# Fitting a minibinder to a phage gp6-like head-tail connector protein

The surface this binder covers lies mostly at the C-terminal end of its target, a phage gp6-like head-tail connector protein from Alphaproteobacteria. It comprises the last helix, the loop that follows it and part of a neighbouring helix. The binder is a helical miniprotein of 64 residues.

Target sequence: MVTLEDVKAHCRVLPEDTDFDLELQNALDAAVDHLNSIDVGMTVDPLPPALKHAALMLAAHFFENKEAVTEGQLTVVPLGVSRLIAPYREFNL

Starting binder: SNLDGVIAEFKEMLEEVKAEGDEKVAKEVEKLLKQVDKAKSDEERKKVLYEIRDVLANYYLAQQ

The predicted pose of the binder on its target:
Amino acid sequence: MVTLEDVKAHCRVLPEDTDFDLELQNALDAAVDHLNSIDVGMTVDPLPPALKHAALMLAAHFFENKEAVTEGQLTVVPLGVSRLIAPYREFNL
Amino acid sequence: SNLDGVIAEFKEMLEEVKAEGDEKVAKEVEKLLKQVDKAKSDEERKKVLYEIRDVLANYYLAQQ
Repeated sequence: MVTLEDVKAHCRVLPEDTDFDLELQNALDAAVDHLNSIDVGMTVDPLPPALKHAALMLAAHFFENKEAVTEGQLTVVPLGVSRLIAPYREFNL
Repeated sequence: SNLDGVIAEFKEMLEEVKAEGDEKVAKEVEKLLKQVDKAKSDEERKKVLYEIRDVLANYYLAQQ
């Protein structure tokens, strides 16, 4: 499971700093929804470390790129995400 | 079969590992692929394929 606390730590936001909680949660939800849409096994318990890291990278990407969310840039997925999930896209039974 | 497609994709990832120069991980994946060839059932093949998946995923994670 990937939590808001995990995303805050990944983005270097202090646990007590709640100014971005809604925005970070929305970014996390979008990242998990995206990974679920491509069926890589985001519901597995425990979540494999590679998939957890991919979700955190994608959530951070969405959070950091809100100012860059203009036409054409929303589709750029970090290359590290694609590599991390590739083994799970090929074999998730 | 679906498992044959998975094996082919993992073999492609093995070639990437070799090109990137990680001989230890490459040898581990090669050993596991030989175990897939020796497996007597699809259940045994899946078990070894899960192990290959984890090795490759951990390799990519370590590169982050």

Binder helices 1 and 3 lie against target Arg83, Leu84, Ala86, Pro87 and Tyr88, and against the target's tail, Glu90 to Leu93. The end of helix 3 also reaches target Pro49, Ala50 and His53. Below, residues belong to the binder unless attributed to the target.

Each round compares a variant with the reference, the best design so far. All structures and effects are computed predictions, untested by experiment.

## Helix 3 and the binder's C-terminus

Round 1 introduces p.Arg53Phe, and the complex is predicted to form far less readily. Arg53 lies against target Pro87, Tyr88 and Phe91, whereas the variant cannot be placed reliably. Arginine offers a flexible hydrocarbon stem with a charged tip that can stay in water, a combination a rigid ring probably cannot replace.

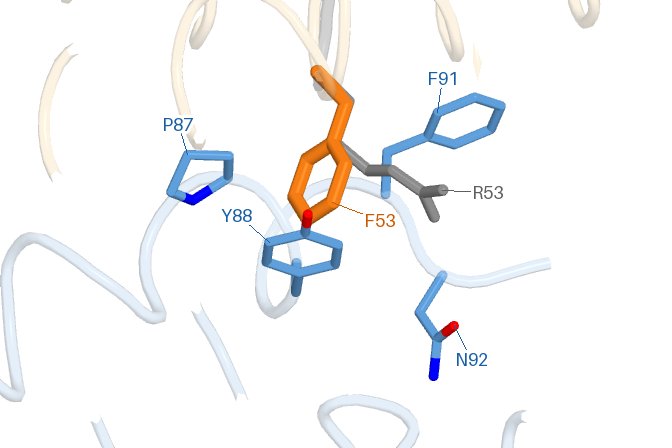
Close-up of p.Arg53Phe laid onto the earlier pose, with the old side chain gray, the new one orange, and target Pro87, Tyr88, Phe91 and Asn92 blue. Throughout, dashed lines are the polar contacts of just the one model drawn; some don't hold up in repeat predictions, and the text doesn't count them.

In round 2, p.Gln64Asp is compared with the reference, and its predicted binding is worse. Gln64 rests on target His53 and Leu84. Aspartate hydrogen-bonds to target His53 and touches target Met57 but leaves the leucine, and Glu16 loses its salt bridge to target Arg83. The new hydrogen bond apparently does not repay these losses.

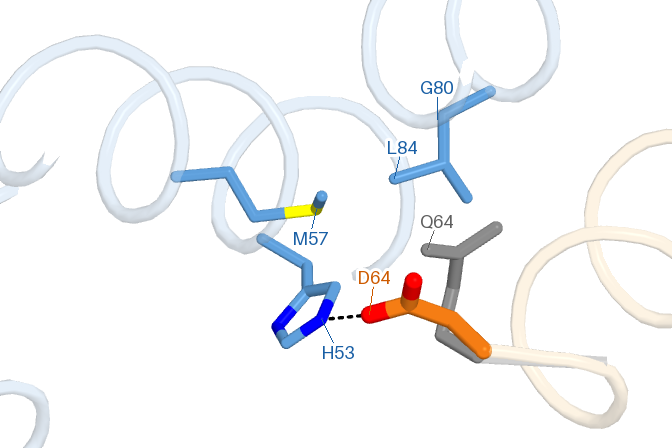
The p.Gln64Asp site beside target His53, Met57 and Leu84.

If p.Tyr50Phe is introduced, as in round 3, binding is expected to stay about the same. The ring keeps its contact with target Phe91 and gains target Leu93, which Lys46 releases. The hydroxyl seems dispensable, but the reference keeps tyrosine.

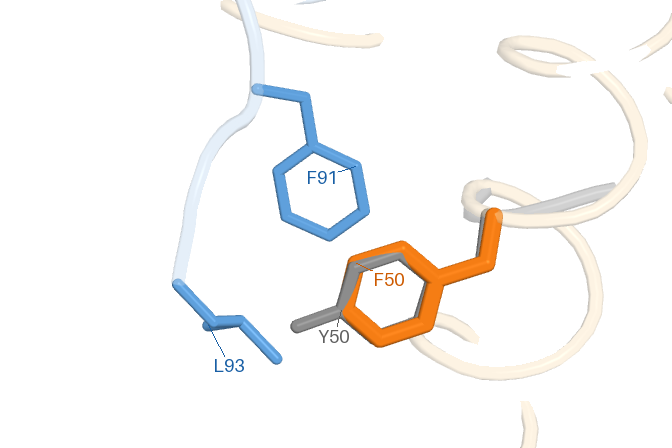
The p.Tyr50Phe site with target Phe91 and Leu93.

With p.Asp54Val in round 4, the modelled complex forms far less readily. Asp54 only grazes target Tyr88, and the variant has no dependable pose, so contacts do not explain the size of the loss. Valine's low helix propensity is one possible cause.

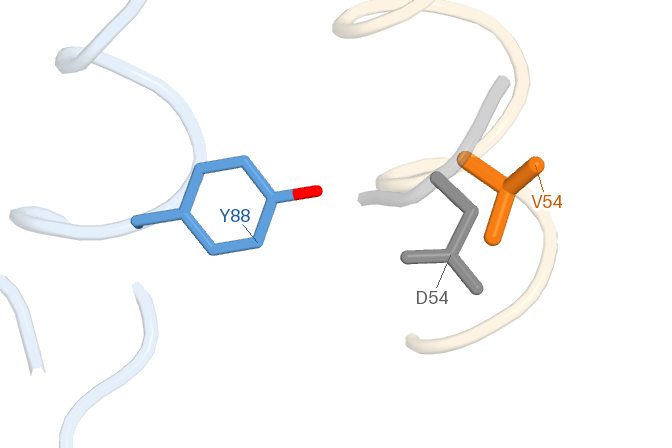
The p.Asp54Val site next to target Tyr88.

Round 5 sets p.Tyr50Trp/p.Arg53Tyr against the reference, and computed binding is far worse. Both original residues touch target Phe91; with the new rings, no clear arrangement emerges. Their effects cannot be separated, although the result resembles that of an aromatic at position 53 in round 1.

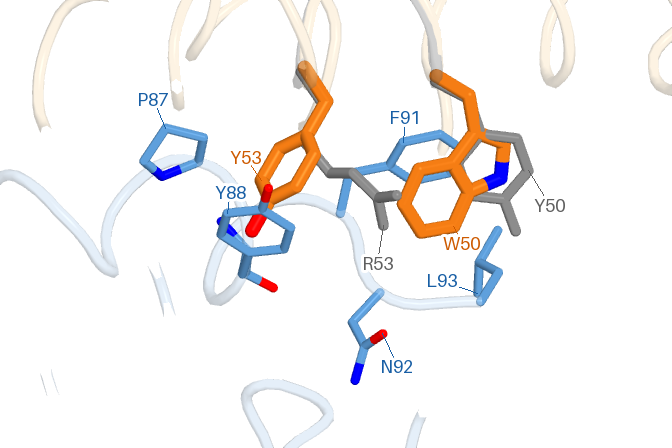
The p.Tyr50Trp/p.Arg53Tyr variant laid onto the earlier pose, near target Pro87, Tyr88, Phe91 and Leu93.

If the binder takes p.Leu61Ile, in round 6, binding is predicted to weaken. Leu61 nestles among target Pro49, Ala50, His53 and Leu84, bridging two helices, while the variant's placement is uncertain. Isoleucine has the same volume but branches nearer the backbone, which suggests that shape matters here as well as hydrophobicity.

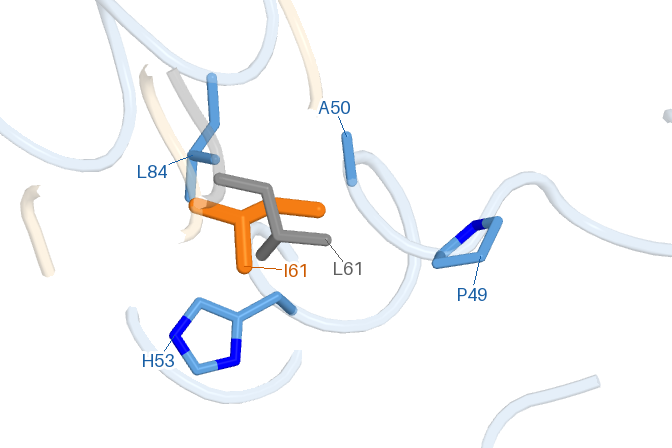
The p.Leu61Ile site among target Pro49, Ala50, His53 and Leu84.

Upon p.Glu30Lys/p.Gln64Val in round 7, the complex is predicted to form more readily, and this variant replaces the starting design as the reference. Val64 keeps the contacts with target His53 and Leu84, while position 30, on helix 2, has no lasting target contact before or after. Elsewhere, Asn2 meets target Asn92 and Leu49 reaches target Leu93. Neither substitution can be credited alone.

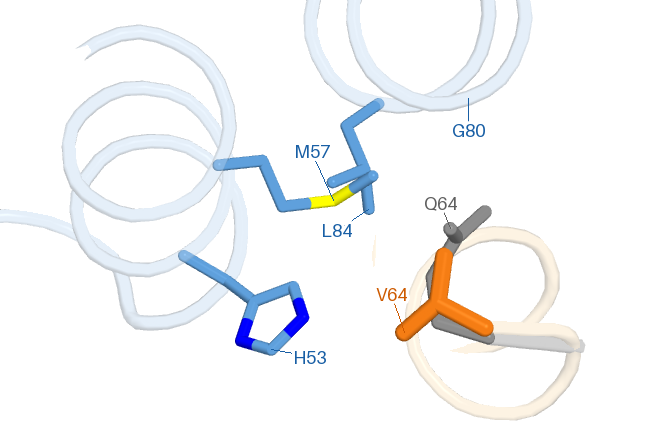
The p.Gln64Val site beside target His53, Met57 and Leu84.

## Around target Pro87

The round 8 variant, p.Met13Tyr/p.Ala57Leu, is judged far worse than the reference in predicted binding. Met13 covers target Ala86 and Pro87, and Ala57 sits against target Tyr88. With both enlarged, the binder finds no convincing position, perhaps because the closely apposed helices leave too little room.

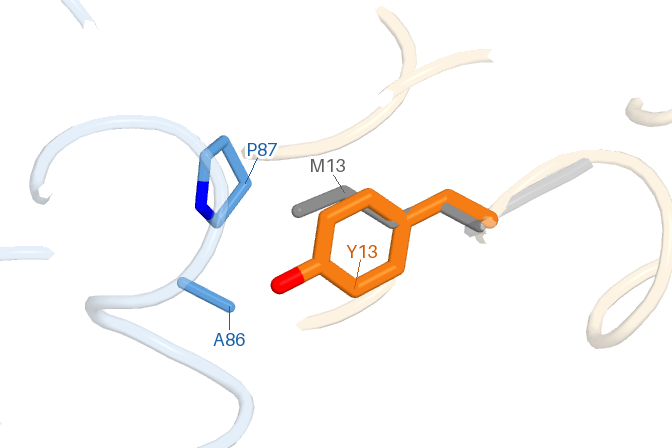
The p.Met13Tyr substitution laid onto the earlier pose, with target Ala86 and Pro87.

If p.Met13Tyr/p.Lys46Val/p.Ala57Gly/p.Val64Ser is introduced, in round 9, binding is expected to weaken. Tyr13 keeps methionine's partners and adds a hydrogen bond to target Glu90, and Val46 touches target Phe91 as well as Leu93. However, Gly57 and Ser64 only brush the target where their predecessors rested against it, and Asn2, Leu3 and Phe10 lose contacts with the target's tail.

Lost packing plausibly outweighs the gains. Because Tyr13 can be accommodated here, Leu57 is the likelier obstacle in round 8, though neither round isolates it.

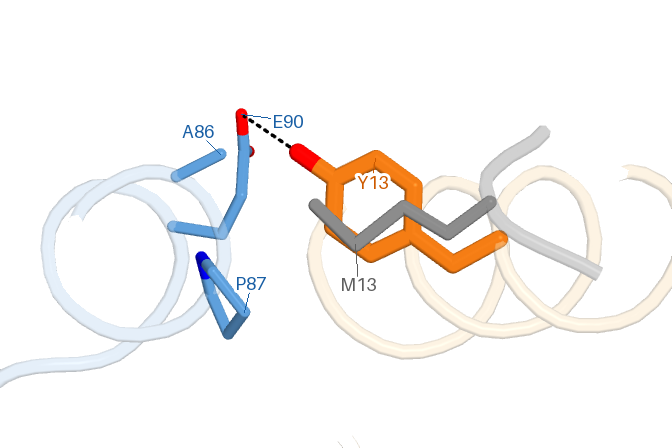
The p.Met13Tyr site with target Ala86, Pro87 and Glu90.

With p.Tyr60Phe in round 10, the modelled complex forms more readily, and the variant becomes the reference. Both rings lie against target Arg83, Leu84 and Pro87, so the contacts alone do not explain the gain. Phenylalanine may avoid the cost of partly burying a hydroxyl that has no partner.

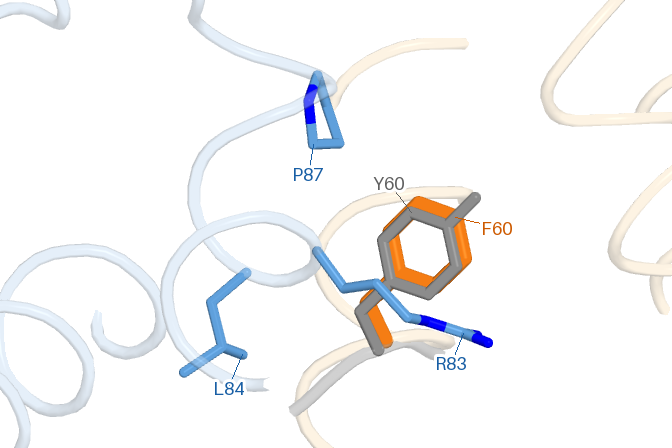
The p.Tyr60Phe site against target Arg83, Leu84 and Pro87.

Round 11 weighs p.Asn2Thr/p.Arg53Phe against this reference, and predicted binding is far worse. Asn2 only skims target Glu90 and Asn92, whereas Arg53 occupies the middle of the interface. The variant has no reliable pose. Since p.Arg53Phe alone gives a similar result in round 1, little can be learned about threonine.

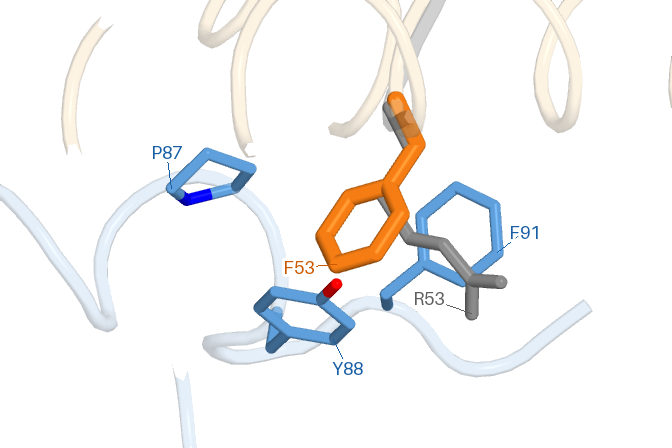
The p.Arg53Phe substitution laid onto the earlier pose, facing target Pro87, Tyr88 and Phe91.

If p.Arg53Phe/p.Phe60Trp is introduced, in round 12, binding is predicted to weaken sharply. Arg53 and Phe60 both touch target Pro87, and the variant cannot be positioned with confidence. Losing arginine could again account for this, leaving tryptophan's own effect unknown.

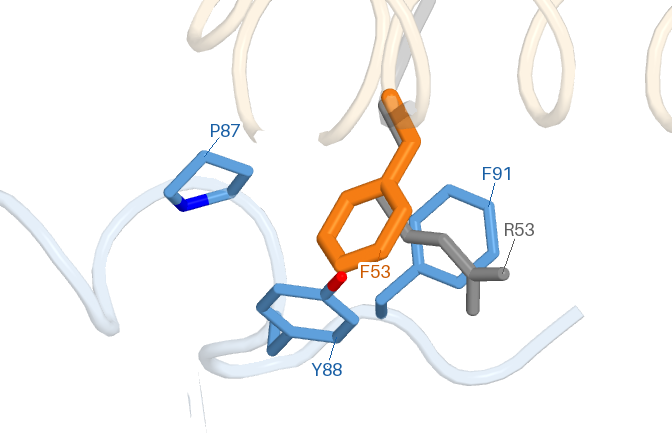
Target Pro87, Tyr88 and Phe91 around p.Arg53Phe, laid onto the earlier pose.

## Helices 1 and 3 along the target's last helix

Upon p.Ile7Thr in round 13, the complex is predicted to form about as readily. Neither side chain makes a persistent target contact, which may explain the tolerance, although Leu49 slips away from target Phe91. The reference retains Ile7.

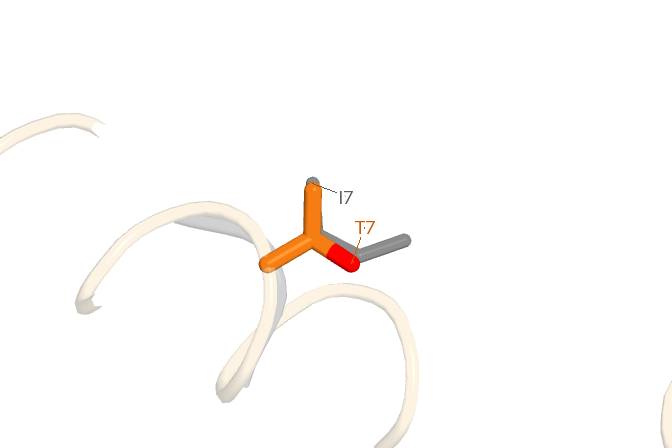
The p.Ile7Thr site, with no target residue near enough to be drawn.

In round 14, p.Phe60Met is compared with the reference, and its computed binding is worse. Methionine still touches target Arg83 and Leu84 but misses target Pro87, and Glu9 comes close to the like charge of target Glu90. Both tyrosine and phenylalanine reach the proline, suggesting that a flat ring covers this patch better than a flexible chain.

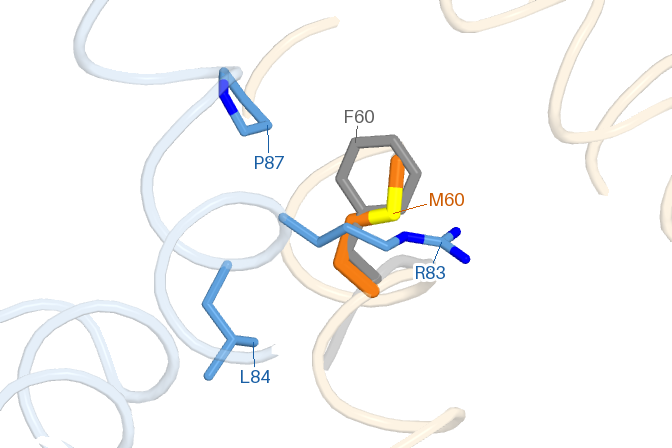
The p.Phe60Met site with target Arg83, Leu84 and Pro87.

If the binder takes p.Arg53Ile, in round 15, binding is expected to weaken greatly. Arginine's contacts with target Pro87, Tyr88 and Phe91 give way to an uncertain pose. An aliphatic replacement thus fares as poorly as the aromatics, implying that length, charge or both matter here.

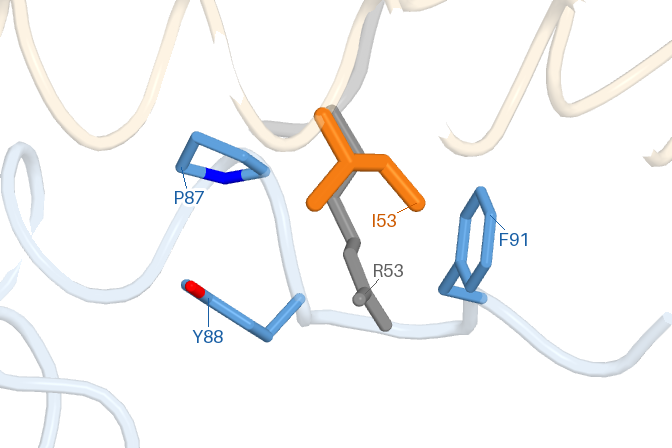
The p.Arg53Ile variant laid onto the earlier pose, near target Pro87, Tyr88 and Phe91.

## The ends and rim of the interface

With p.Val64Gln in round 16, the modelled complex forms about as readily, so Val64 stays. Glutamine keeps target His53 and Leu84 and adds target Met57. This tie cautions against crediting valine for the gain in round 7.

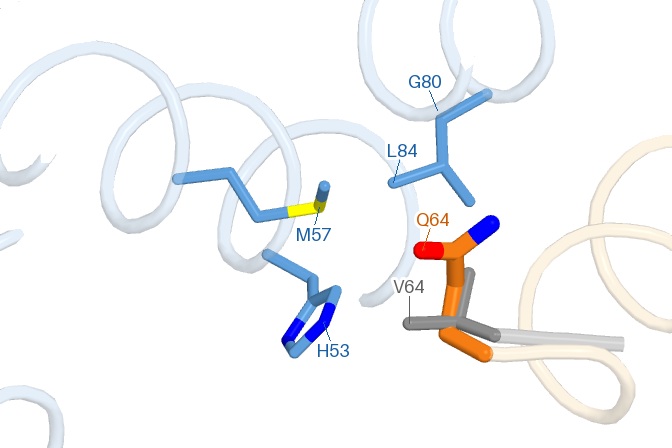
The p.Val64Gln site beside target His53, Met57 and Leu84.

The round 17 variant, p.Tyr59Thr/p.Leu61Lys, is judged far worse than the reference in predicted binding. Tyr59 hardly reaches target Arg83, while Leu61 fills the largely nonpolar niche between the target's helices. No trustworthy pose remains. Burying lysine's charge is a plausible cause, but threonine may also unsettle helix 3.

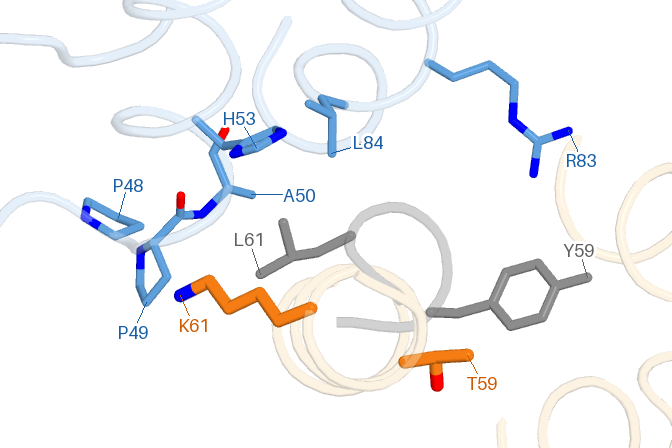
The p.Tyr59Thr/p.Leu61Lys variant laid onto the earlier pose, with target Pro49, Ala50, His53, Arg83 and Leu84.

If p.Met13Gln is introduced, in round 18, predicted binding stays about the same. Glutamine remains against target Ala86 and hydrogen-bonds to its backbone, but gives up target Pro87, while Leu49 loses target Phe91. The polar gain seems to balance the lost packing, and Met13 is retained.

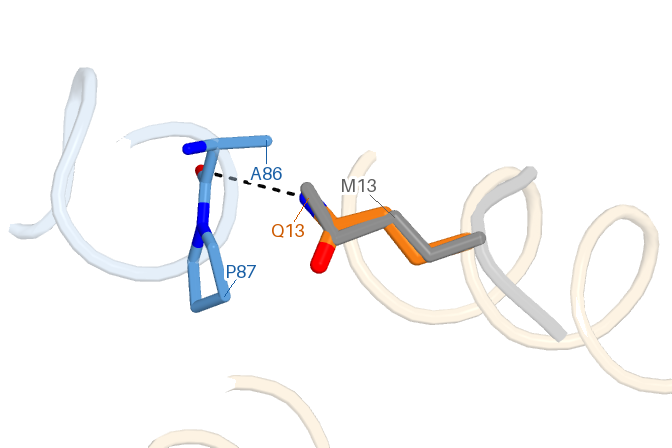
The p.Met13Gln site with target Ala86 and Pro87.

Upon p.Leu3Met/p.Glu9Asp/p.Glu12Asn/p.Val64Gln in round 19, the complex is predicted to form more readily, and all four substitutions are carried forward. Met3 touches target Leu93 as leucine does, Gln64 again adds target Met57, and positions 9 and 12 have no stable target contact in either form. Asn2 gains a hydrogen bond to the backbone of target Glu90 and a backbone-to-backbone bond with target Asn92. Closer pairing with the tail may explain the gain, but it cannot be assigned to one substitution.

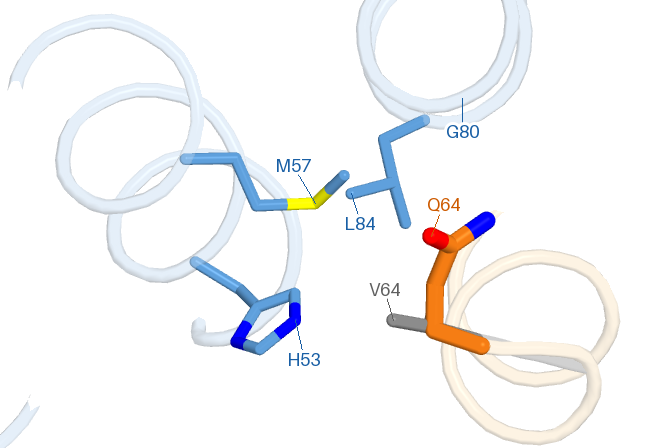
Target His53, Met57 and Leu84 around p.Val64Gln.

## The interface as a whole

The round 19 variant is the best design overall, with far better predicted binding than the start and a confidently modelled interface. It differs from the start by p.Leu3Met/p.Glu9Asp/p.Glu12Asn/p.Glu30Lys/p.Tyr60Phe.

Final binder: SNMDGVIADFKNMLEEVKAEGDEKVAKEVKKLLKQVDKAKSDEERKKVLYEIRDVLANYFLAQQ

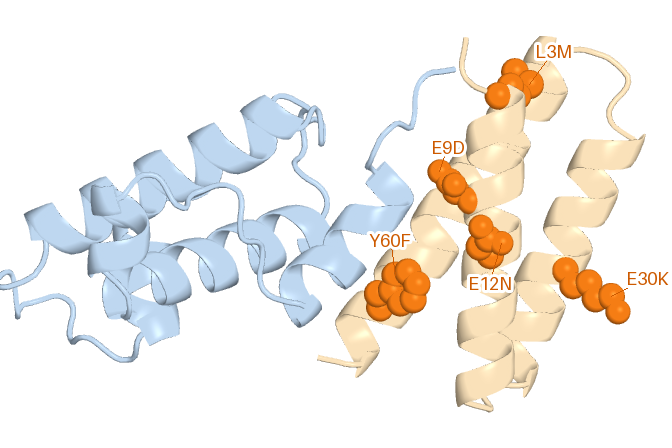
The whole final complex, with the target pale blue, the binder pale orange and side chains that differ from the start as orange spheres.

The predictions favor an interface built on three residues of helix 3. Position 53 calls for arginine across target Pro87, Tyr88 and Phe91. Position 60 prefers phenylalanine to tyrosine or methionine against target Arg83, Leu84 and Pro87. Position 61 suits leucine, whose shape appears to fit between the target's helices.

Around these, the favored design keeps a small alanine at 57, aspartate at 54, and Glu16 and Glu20 paired with target Arg83. Met3, Val6, Phe10, Leu49 and Tyr50 gather around target Phe91 and Leu93, while Asn2 hydrogen-bonds to the tail's backbone. There is latitude for phenylalanine at 50, glutamine at 13, threonine at 7, and valine or glutamine at 64.

The predictions argue against hydrophobic replacements for Arg53, valine at 54, isoleucine at 61 and aspartate at 64. Less certainly, because the evidence comes from combined substitutions, they also discourage a charge at 61 and either enlarging or removing the side chain at 57.